The target is holo-[acyl-carrier-protein] synthase from Nitrososphaerota. Its site is a mostly helical surface where charged side chains surround a small hydrophobic patch.

Target sequence: MKLLIGIDLQDLKKFRRAVNRSGDRFLKRIFTEREISYCYRFKDPIPHLAARFSAKEAFAKALKPVLEGRVFEWREIEVVSRGGKPVFNFSKRVMDALEKLGISDVELSLSHSGDYAVAVVLVSKC

The binder is a nanobody, numbered sequentially along its chain rather than by an antibody scheme.

Starting sequence: QVQLQESGGGLVQPGGSLRLSCAASGTPFAFRYAGWYRQAPGKERELVASIFSSGSTFYAESVEGRFTISRDNVKNTLYLQMNSLKPEDTAMYYCRDFLSNSWGQGTQVTVSS

Backbone model:
Amino acid sequence: MKLLIGIDLQDLKKFRRAVNRSGDRFLKRIFTEREISYCYRFKDPIPHLAARFSAKEAFAKALKPVLEGRVFEWREIEVVSRGGKPVFNFSKRVMDALEKLGISDVELSLSHSGDYAVAVVLVSKC
Amino acid sequence: QVQLQESGGGLVQPGGSLRLSCAASGTPFAFRYAGWYRQAPGKERELVASIFSSGSTFYAESVEGRFTISRDNVKNTLYLQMNSLKPEDTAMYYCRDFLSNSWGQGTQVTVSS
Repeated sequence: MKLLIGIDLQDLKKFRRAVNRSGDRFLKRIFTEREISYCYRFKDPIPHLAARFSAKEAFAKALKPVLEGRVFEWREIEVVSRGGKPVFNFSKRVMDALEKLGISDVELSLSHSGDYAVAVVLVSKC
Repeated sequence: QVQLQESGGGLVQPGGSLRLSCAASGTPFAFRYAGWYRQAPGKERELVASIFSSGSTFYAESVEGRFTISRDNVKNTLYLQMNSLKPEDTAMYYCRDFLSNSWGQGTQVTVSS
């Protein structure tokens, strides 16, 4: 068994400026409409959007050593809430790739506080 | 500066229908990403429907099949068609333009039992 880890940190002020500047284009490139709808449940959606982007980045970093140049689109790495916990909901293409790579588990934790959002992804490879 | 005003609330019997409207001023391009929220007495405000630039819509489980969100780009207006109303739908209803982060003042919907 081999463990792979990825971590990502997002500056909420910079993230807010990106959303304000690029709006529609930025949101639809990175997020599914389900992710956007969920984040807008909150008074300030920015920390929640940034944490989910951070999750996608952390996932990519964790897998970079084994993907051999393969690239997934951000929307294929969807973050959903199940039982109040954030988890990944991967596209079929991502799921198939993970299976072929012998990946048995993907764990996600994310948080935000003050001016930052953070995500950590832990991956088990057989 | 985007300003939003809801209308169309009122008193209705269970099983009845209402259509809420939300007019935007201060921009010709409101409601590219938008939603309707509601807040019942003693409860938290909740998102009940959203509409996206693509035209895609999402609904809370409690209203799915009964409520329809739509918009009219010519009138710069967001709508919520509410059918088969239940006493549980009694709340203050708010519209929100996501990109400008603007809210309306709210319109009361009361469904008498």

The binder's CDR1 faces the target's D24, CDR2 covers the target helix around E33, I36 and S37, and CDR3 reaches the target's Y40 and the loop beyond. All structures and binding changes here are computed, not measured. Each design edits the reference, the best sequence so far, which is initially the starting one.

Problem: Is Y33H, in CDR1, an upgrade over the reference?

Solution: No, it's a large predicted downgrade. The tyrosine hydrogen-bonds to the target's D24 and rests against its L27 and I36. Histidine, shorter and more polar, may suit those hydrophobic neighbours poorly, but the variant cannot be placed reliably.

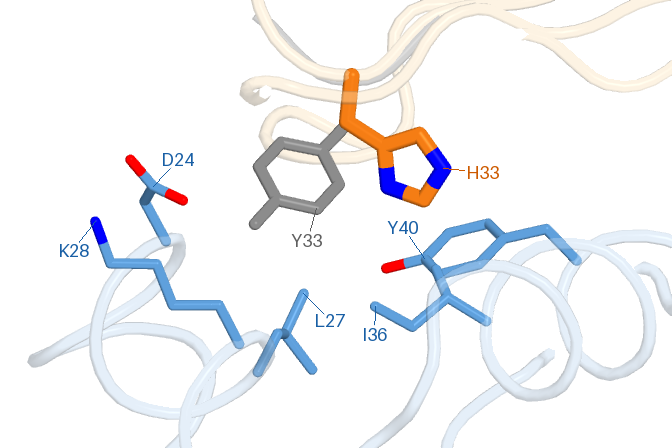
Y33H overlaid on the earlier pose near target D24, L27 and I36, with the old side chain gray, the new one orange and target residues blue. In every panel, a dashed line is a polar contact in that particular model; the text follows the consensus of the predictions, so the two can differ.

Problem: Is F52Y, in CDR2, bad news for binding?

Solution: Yes, predicted binding suffers badly. The phenylalanine lies against the target's E33, I36 and S37. Tyrosine adds only a hydroxyl, yet the binder's position becomes uncertain, suggesting little tolerance for extra length or polarity.

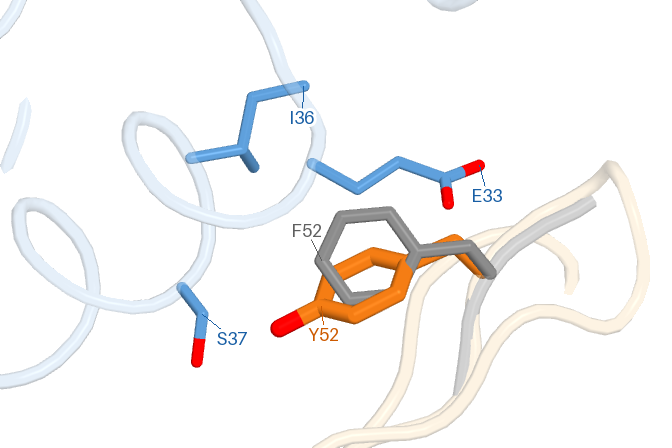
F52Y overlaid on the earlier pose beside target E33, I36 and S37.

Problem: Is binding preserved, improved or reduced following Y33N and R96F?

Solution: Sharply reduced, by prediction, with no dependable placement. Asparagine removes the ring beside the target's L27 and I36. In CDR3, phenylalanine cannot replace arginine's hydrogen bonds to the target backbone at Y40, F42 and K43. Either edit could be responsible.

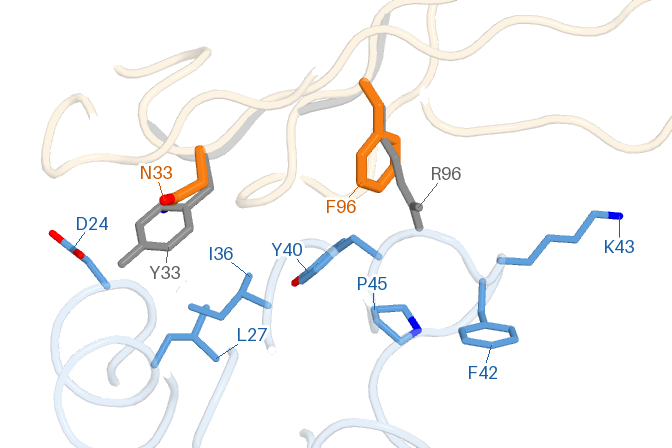
Y33N and R96F overlaid on the earlier pose near target D24, L27, I36, Y40, F42 and K43.

Problem: With Y33L and F98I, would the complex be more or less stable?

Solution: Much less stable, the model predicts, and its arrangement is unresolved. Aliphatic side chains replace both the tyrosine bonded to the target's D24 and the CDR3 ring against the target's Y40, so we cannot separate their effects.

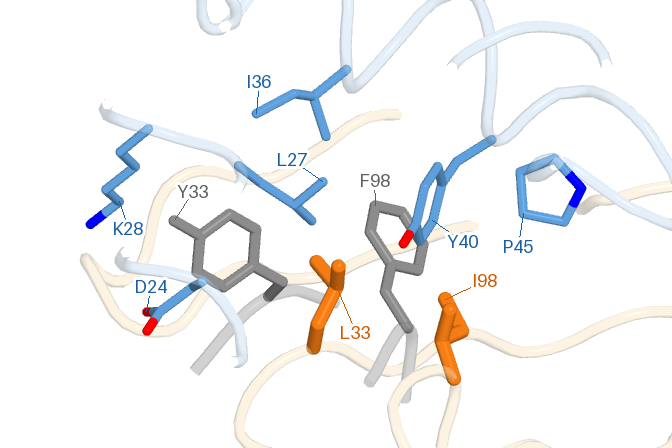
Y33L and F98I near target D24, L27, I36 and Y40.

Problem: Is S53R, in CDR2, an upgrade?

Solution: No, it's a steep predicted downgrade. The serine only grazes the target's D24. You might expect arginine to form a salt bridge there, but no credible complex emerges. Bulk may be the trouble, though the contacts don't say.

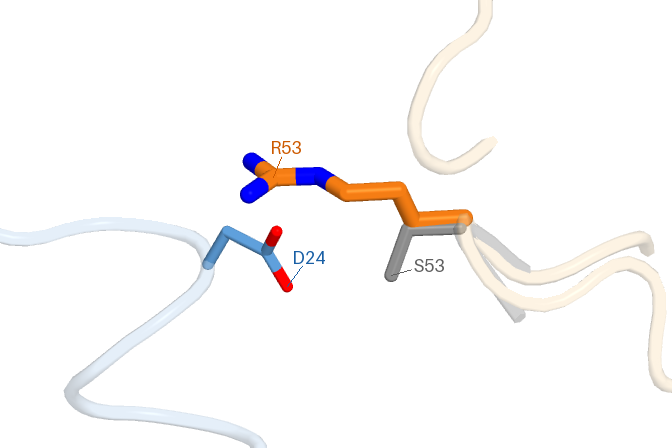
S53R overlaid on the earlier pose beside target D24.

Problem: Is F98W, in CDR3, bad news for binding?

Solution: No, good news: predicted binding rises. Phenylalanine contacts the target's Y40, while tryptophan keeps that contact and also reaches its I36 and S37. The larger ring probably buries more of the helix. This design becomes the reference.

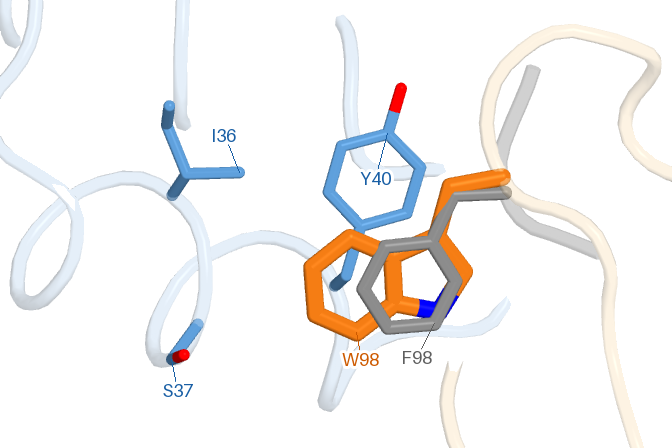
F98W beside target I36, S37 and Y40.

Problem: Is binding preserved, improved or reduced following R96I?

Solution: Greatly reduced in the model, which finds no convincing fit. Arginine leans on the target's Y40 and hydrogen-bonds to the backbone there and at F42 and K43. Isoleucine's side chain has no donor, which likely explains the loss.

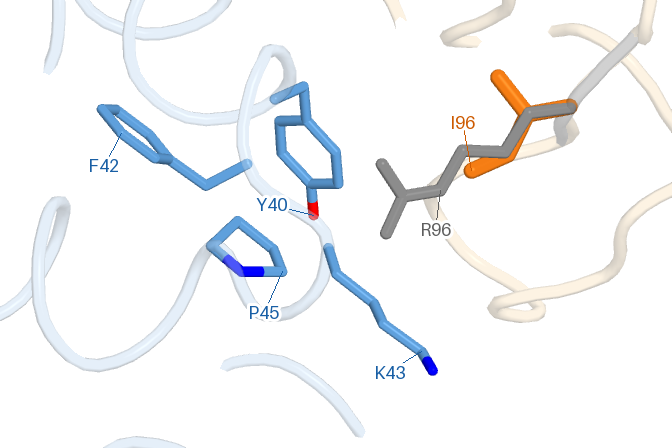
R96I overlaid on the earlier pose near target Y40, F42 and K43.

Problem: If F29D and Y33I went into CDR1, would the complex be more or less stable?

Solution: More stable, by prediction. Binder position 29 makes no lasting contact before or after. I33 gives up tyrosine's hydrogen bond and only brushes the target's D24 and L27, while the binder's L99 gains contact with that aspartate. These contacts don't clearly explain the gain, and neither edit can take sole credit. Both enter the reference.

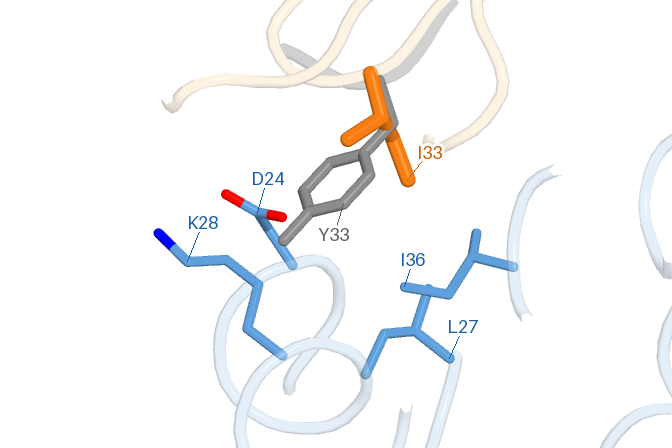
Y33I near target D24, L27, K28 and I36.

Problem: Is R96Q an upgrade over this reference?

Solution: No, it's a major predicted downgrade, with no reliable binding geometry. Here arginine hydrogen-bonds to the target's K43 backbone. Glutamine can donate hydrogen bonds too, so arginine's reach or charge probably matters.

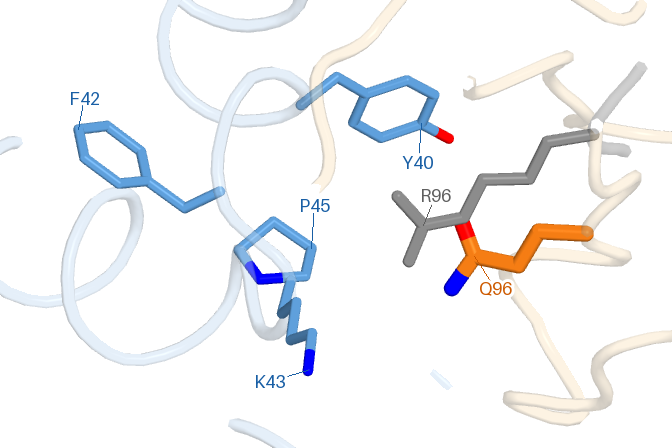
R96Q near target Y40, F42 and K43.

Problem: Is F52I bad news for binding?

Solution: Yes, modelled binding suffers heavily, and the binder's placement is unclear. The ring covers the target's E33, I36 and S37. Isoleucine is hydrophobic but short and branched, suggesting that this patch needs a flat surface too.

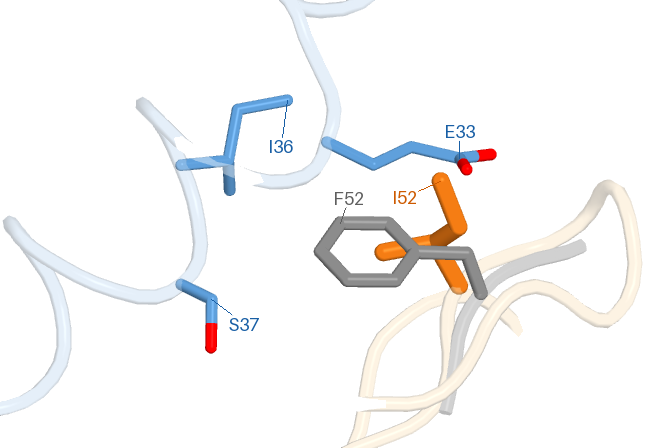
F52I overlaid on the earlier pose beside target E33, I36 and S37.

Problem: Is binding preserved, improved or reduced following F58M, in CDR2?

Solution: Improved, the model predicts. Methionine keeps the ring's contacts with the target's E33 and R34, and the binder's framework L47 gains contact with the target's S37. A flexible side chain may let the surfaces settle closer. F58M joins the reference.

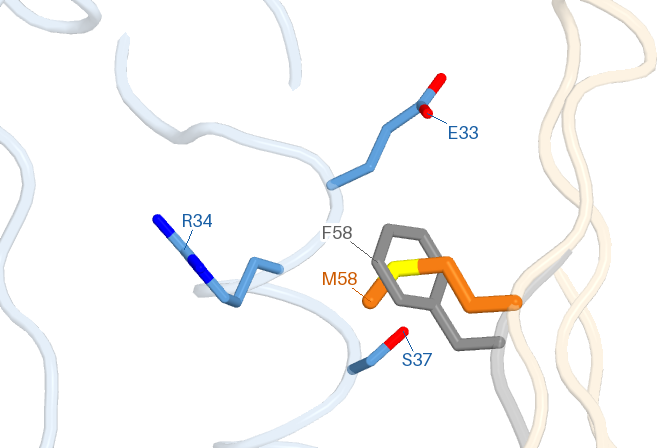
F58M beside target E33, R34 and S37.

Problem: With F52N, would the complex be more or less stable?

Solution: Far less stable in the prediction, without a trustworthy arrangement. A small polar amide presumably cannot replace the ring's broad contact with the target's E33 and I36.

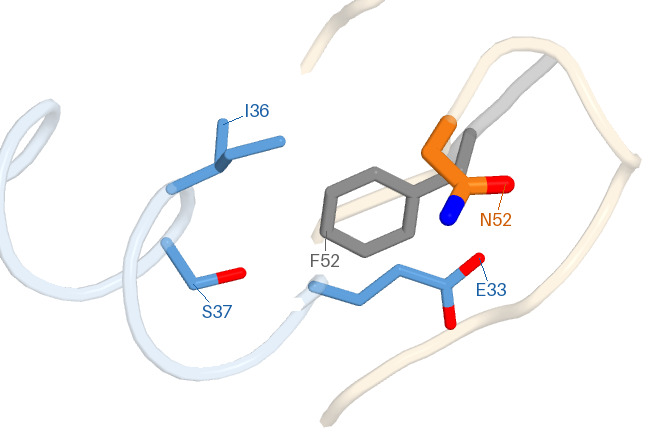
F52N overlaid on the earlier pose beside target E33, I36 and S37.

Problem: Is S56G, in CDR2, an upgrade?

Solution: No, it's a predicted sideways move. Serine hydrogen-bonds to the target's E33, which glycine hardly reaches. That bond seems dispensable, perhaps because the binder's S54 also engages the glutamate. The reference keeps its serine.

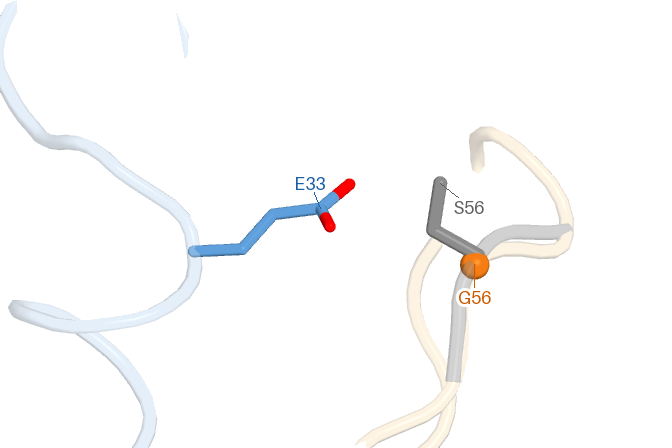
S56G beside target E33.

Problem: Is M58D bad news for binding?

Solution: Yes, predicted binding suffers. Aspartate loses methionine's contacts with the target's E33 and R34 and merely skims its S37. The salt bridge from binder R32 to target D24 also goes, as does the hydrogen bond from binder S56 to target E33. Repulsion from that glutamate is a plausible cause.

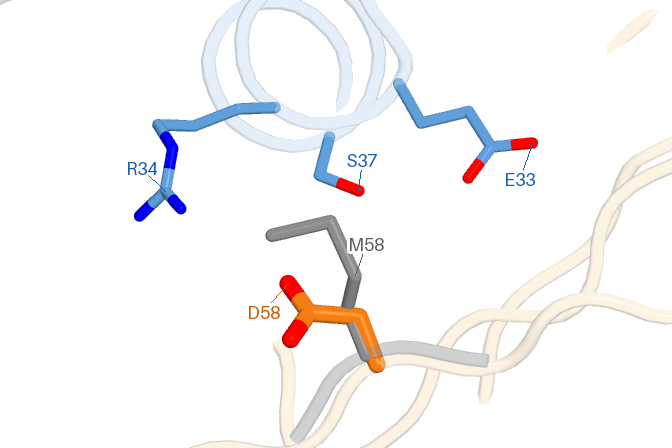
M58D beside target E33, R34 and S37.

Problem: Is binding preserved, improved or reduced following W98F and L99F, in CDR3?

Solution: Strongly reduced, as computed. The binder's F98 gains a backbone hydrogen bond with target Y40 but loses target S37, while its F99 keeps target G23 but loses target D24. Binder S56 also loses its bond to target E33. New contacts from binder I33 to target D24 and binder R96 to target Y40 apparently don't compensate. Tryptophan's earlier benefit suggests that its removal contributes, but L99F is not tested alone.

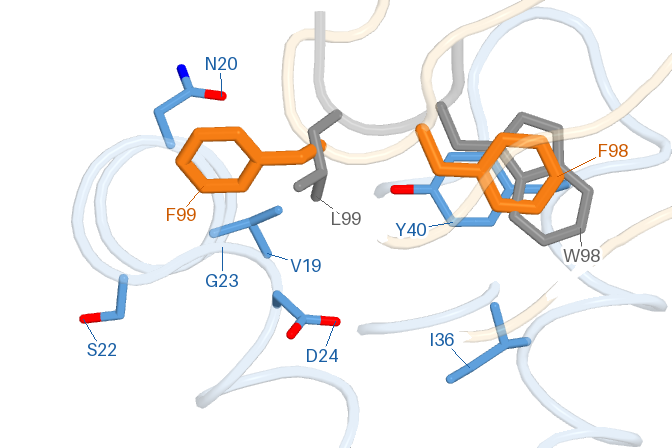
W98F and L99F near target G23, D24, I36 and Y40.

Problem: If F52K went into the binder, would the complex be more or less stable?

Solution: Much less stable, by prediction, with no well-defined fit. Lysine removes the ring against the target's E33 and I36. It could in principle pair with the glutamate, but a charge probably sits poorly beside the isoleucine.

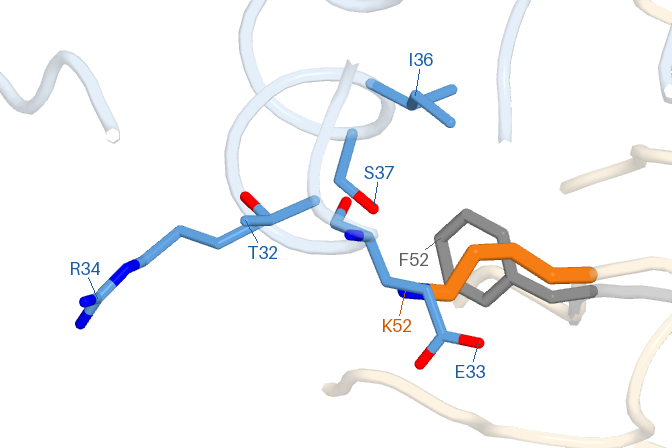
F52K overlaid on the earlier pose near target E33, R34, I36 and S37.

Problem: Is R96L an upgrade over the reference?

Solution: No, it's a severe predicted downgrade, leaving the binder's orientation in doubt. Leucine cannot reproduce arginine's hydrogen bonds to the target backbone at Y40, F42 and K43, which again suggests that this loop wants a long polar donor.

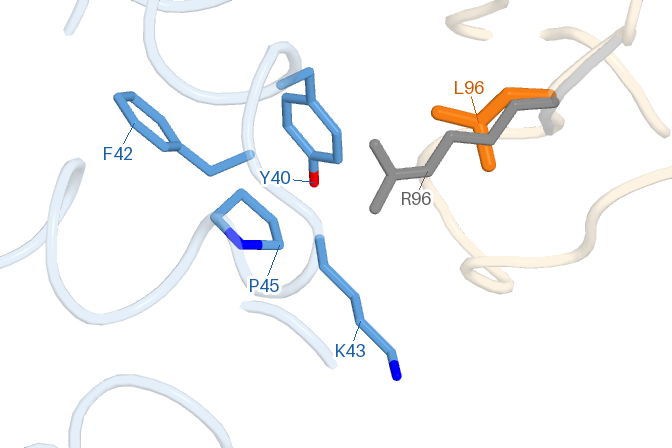
R96L overlaid on the earlier pose near target Y40, F42 and K43.

The best design overall carries F29D, Y33I, F58M and F98W. Its interface is confidently modelled, and it is predicted to bind far better than the starting nanobody.

Final sequence: QVQLQESGGGLVQPGGSLRLSCAASGTPDAFRIAGWYRQAPGKERELVASIFSSGSTMYAESVEGRFTISRDNVKNTLYLQMNSLKPEDTAMYYCRDWLSNSWGQGTQVTVSS

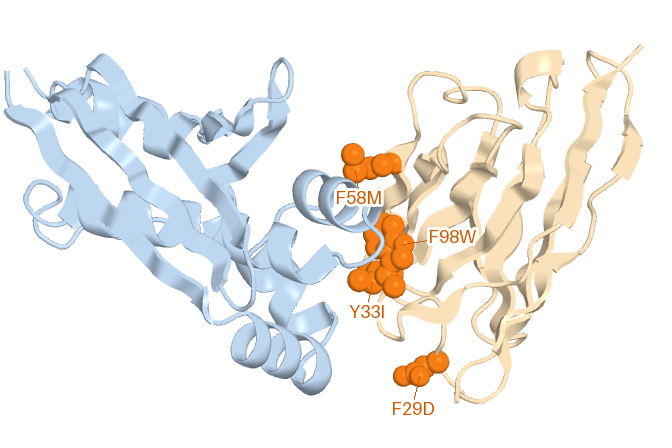
The final complex, with the target pale blue, the binder pale orange and side chains that differ from the start as orange spheres.

So what does this target want from a binder? The predictions favor phenylalanine at binder position 52, against target E33 and I36, and arginine at 96, bonded to the target backbone at Y40, F42 and K43. Every replacement tried at either position fares far worse. They also favor a broad tryptophan at 98, across target I36, S37 and Y40, and a flexible, nonpolar methionine at 58, beside target E33 and R34.

Around that core, the modelled binder supplies polar partners: R32 and S53 for target D24, S50 for target S37, framework Y37 for the target's Y40 backbone, and S54 and S56 for target E33, though the bond from S56 appears optional. Binder position 33 can do without tyrosine, but isoleucine there is supported only alongside F29D. The predictions advise against histidine at 33, arginine at 53, aspartate at 58 and paired phenylalanines at 98 and 99.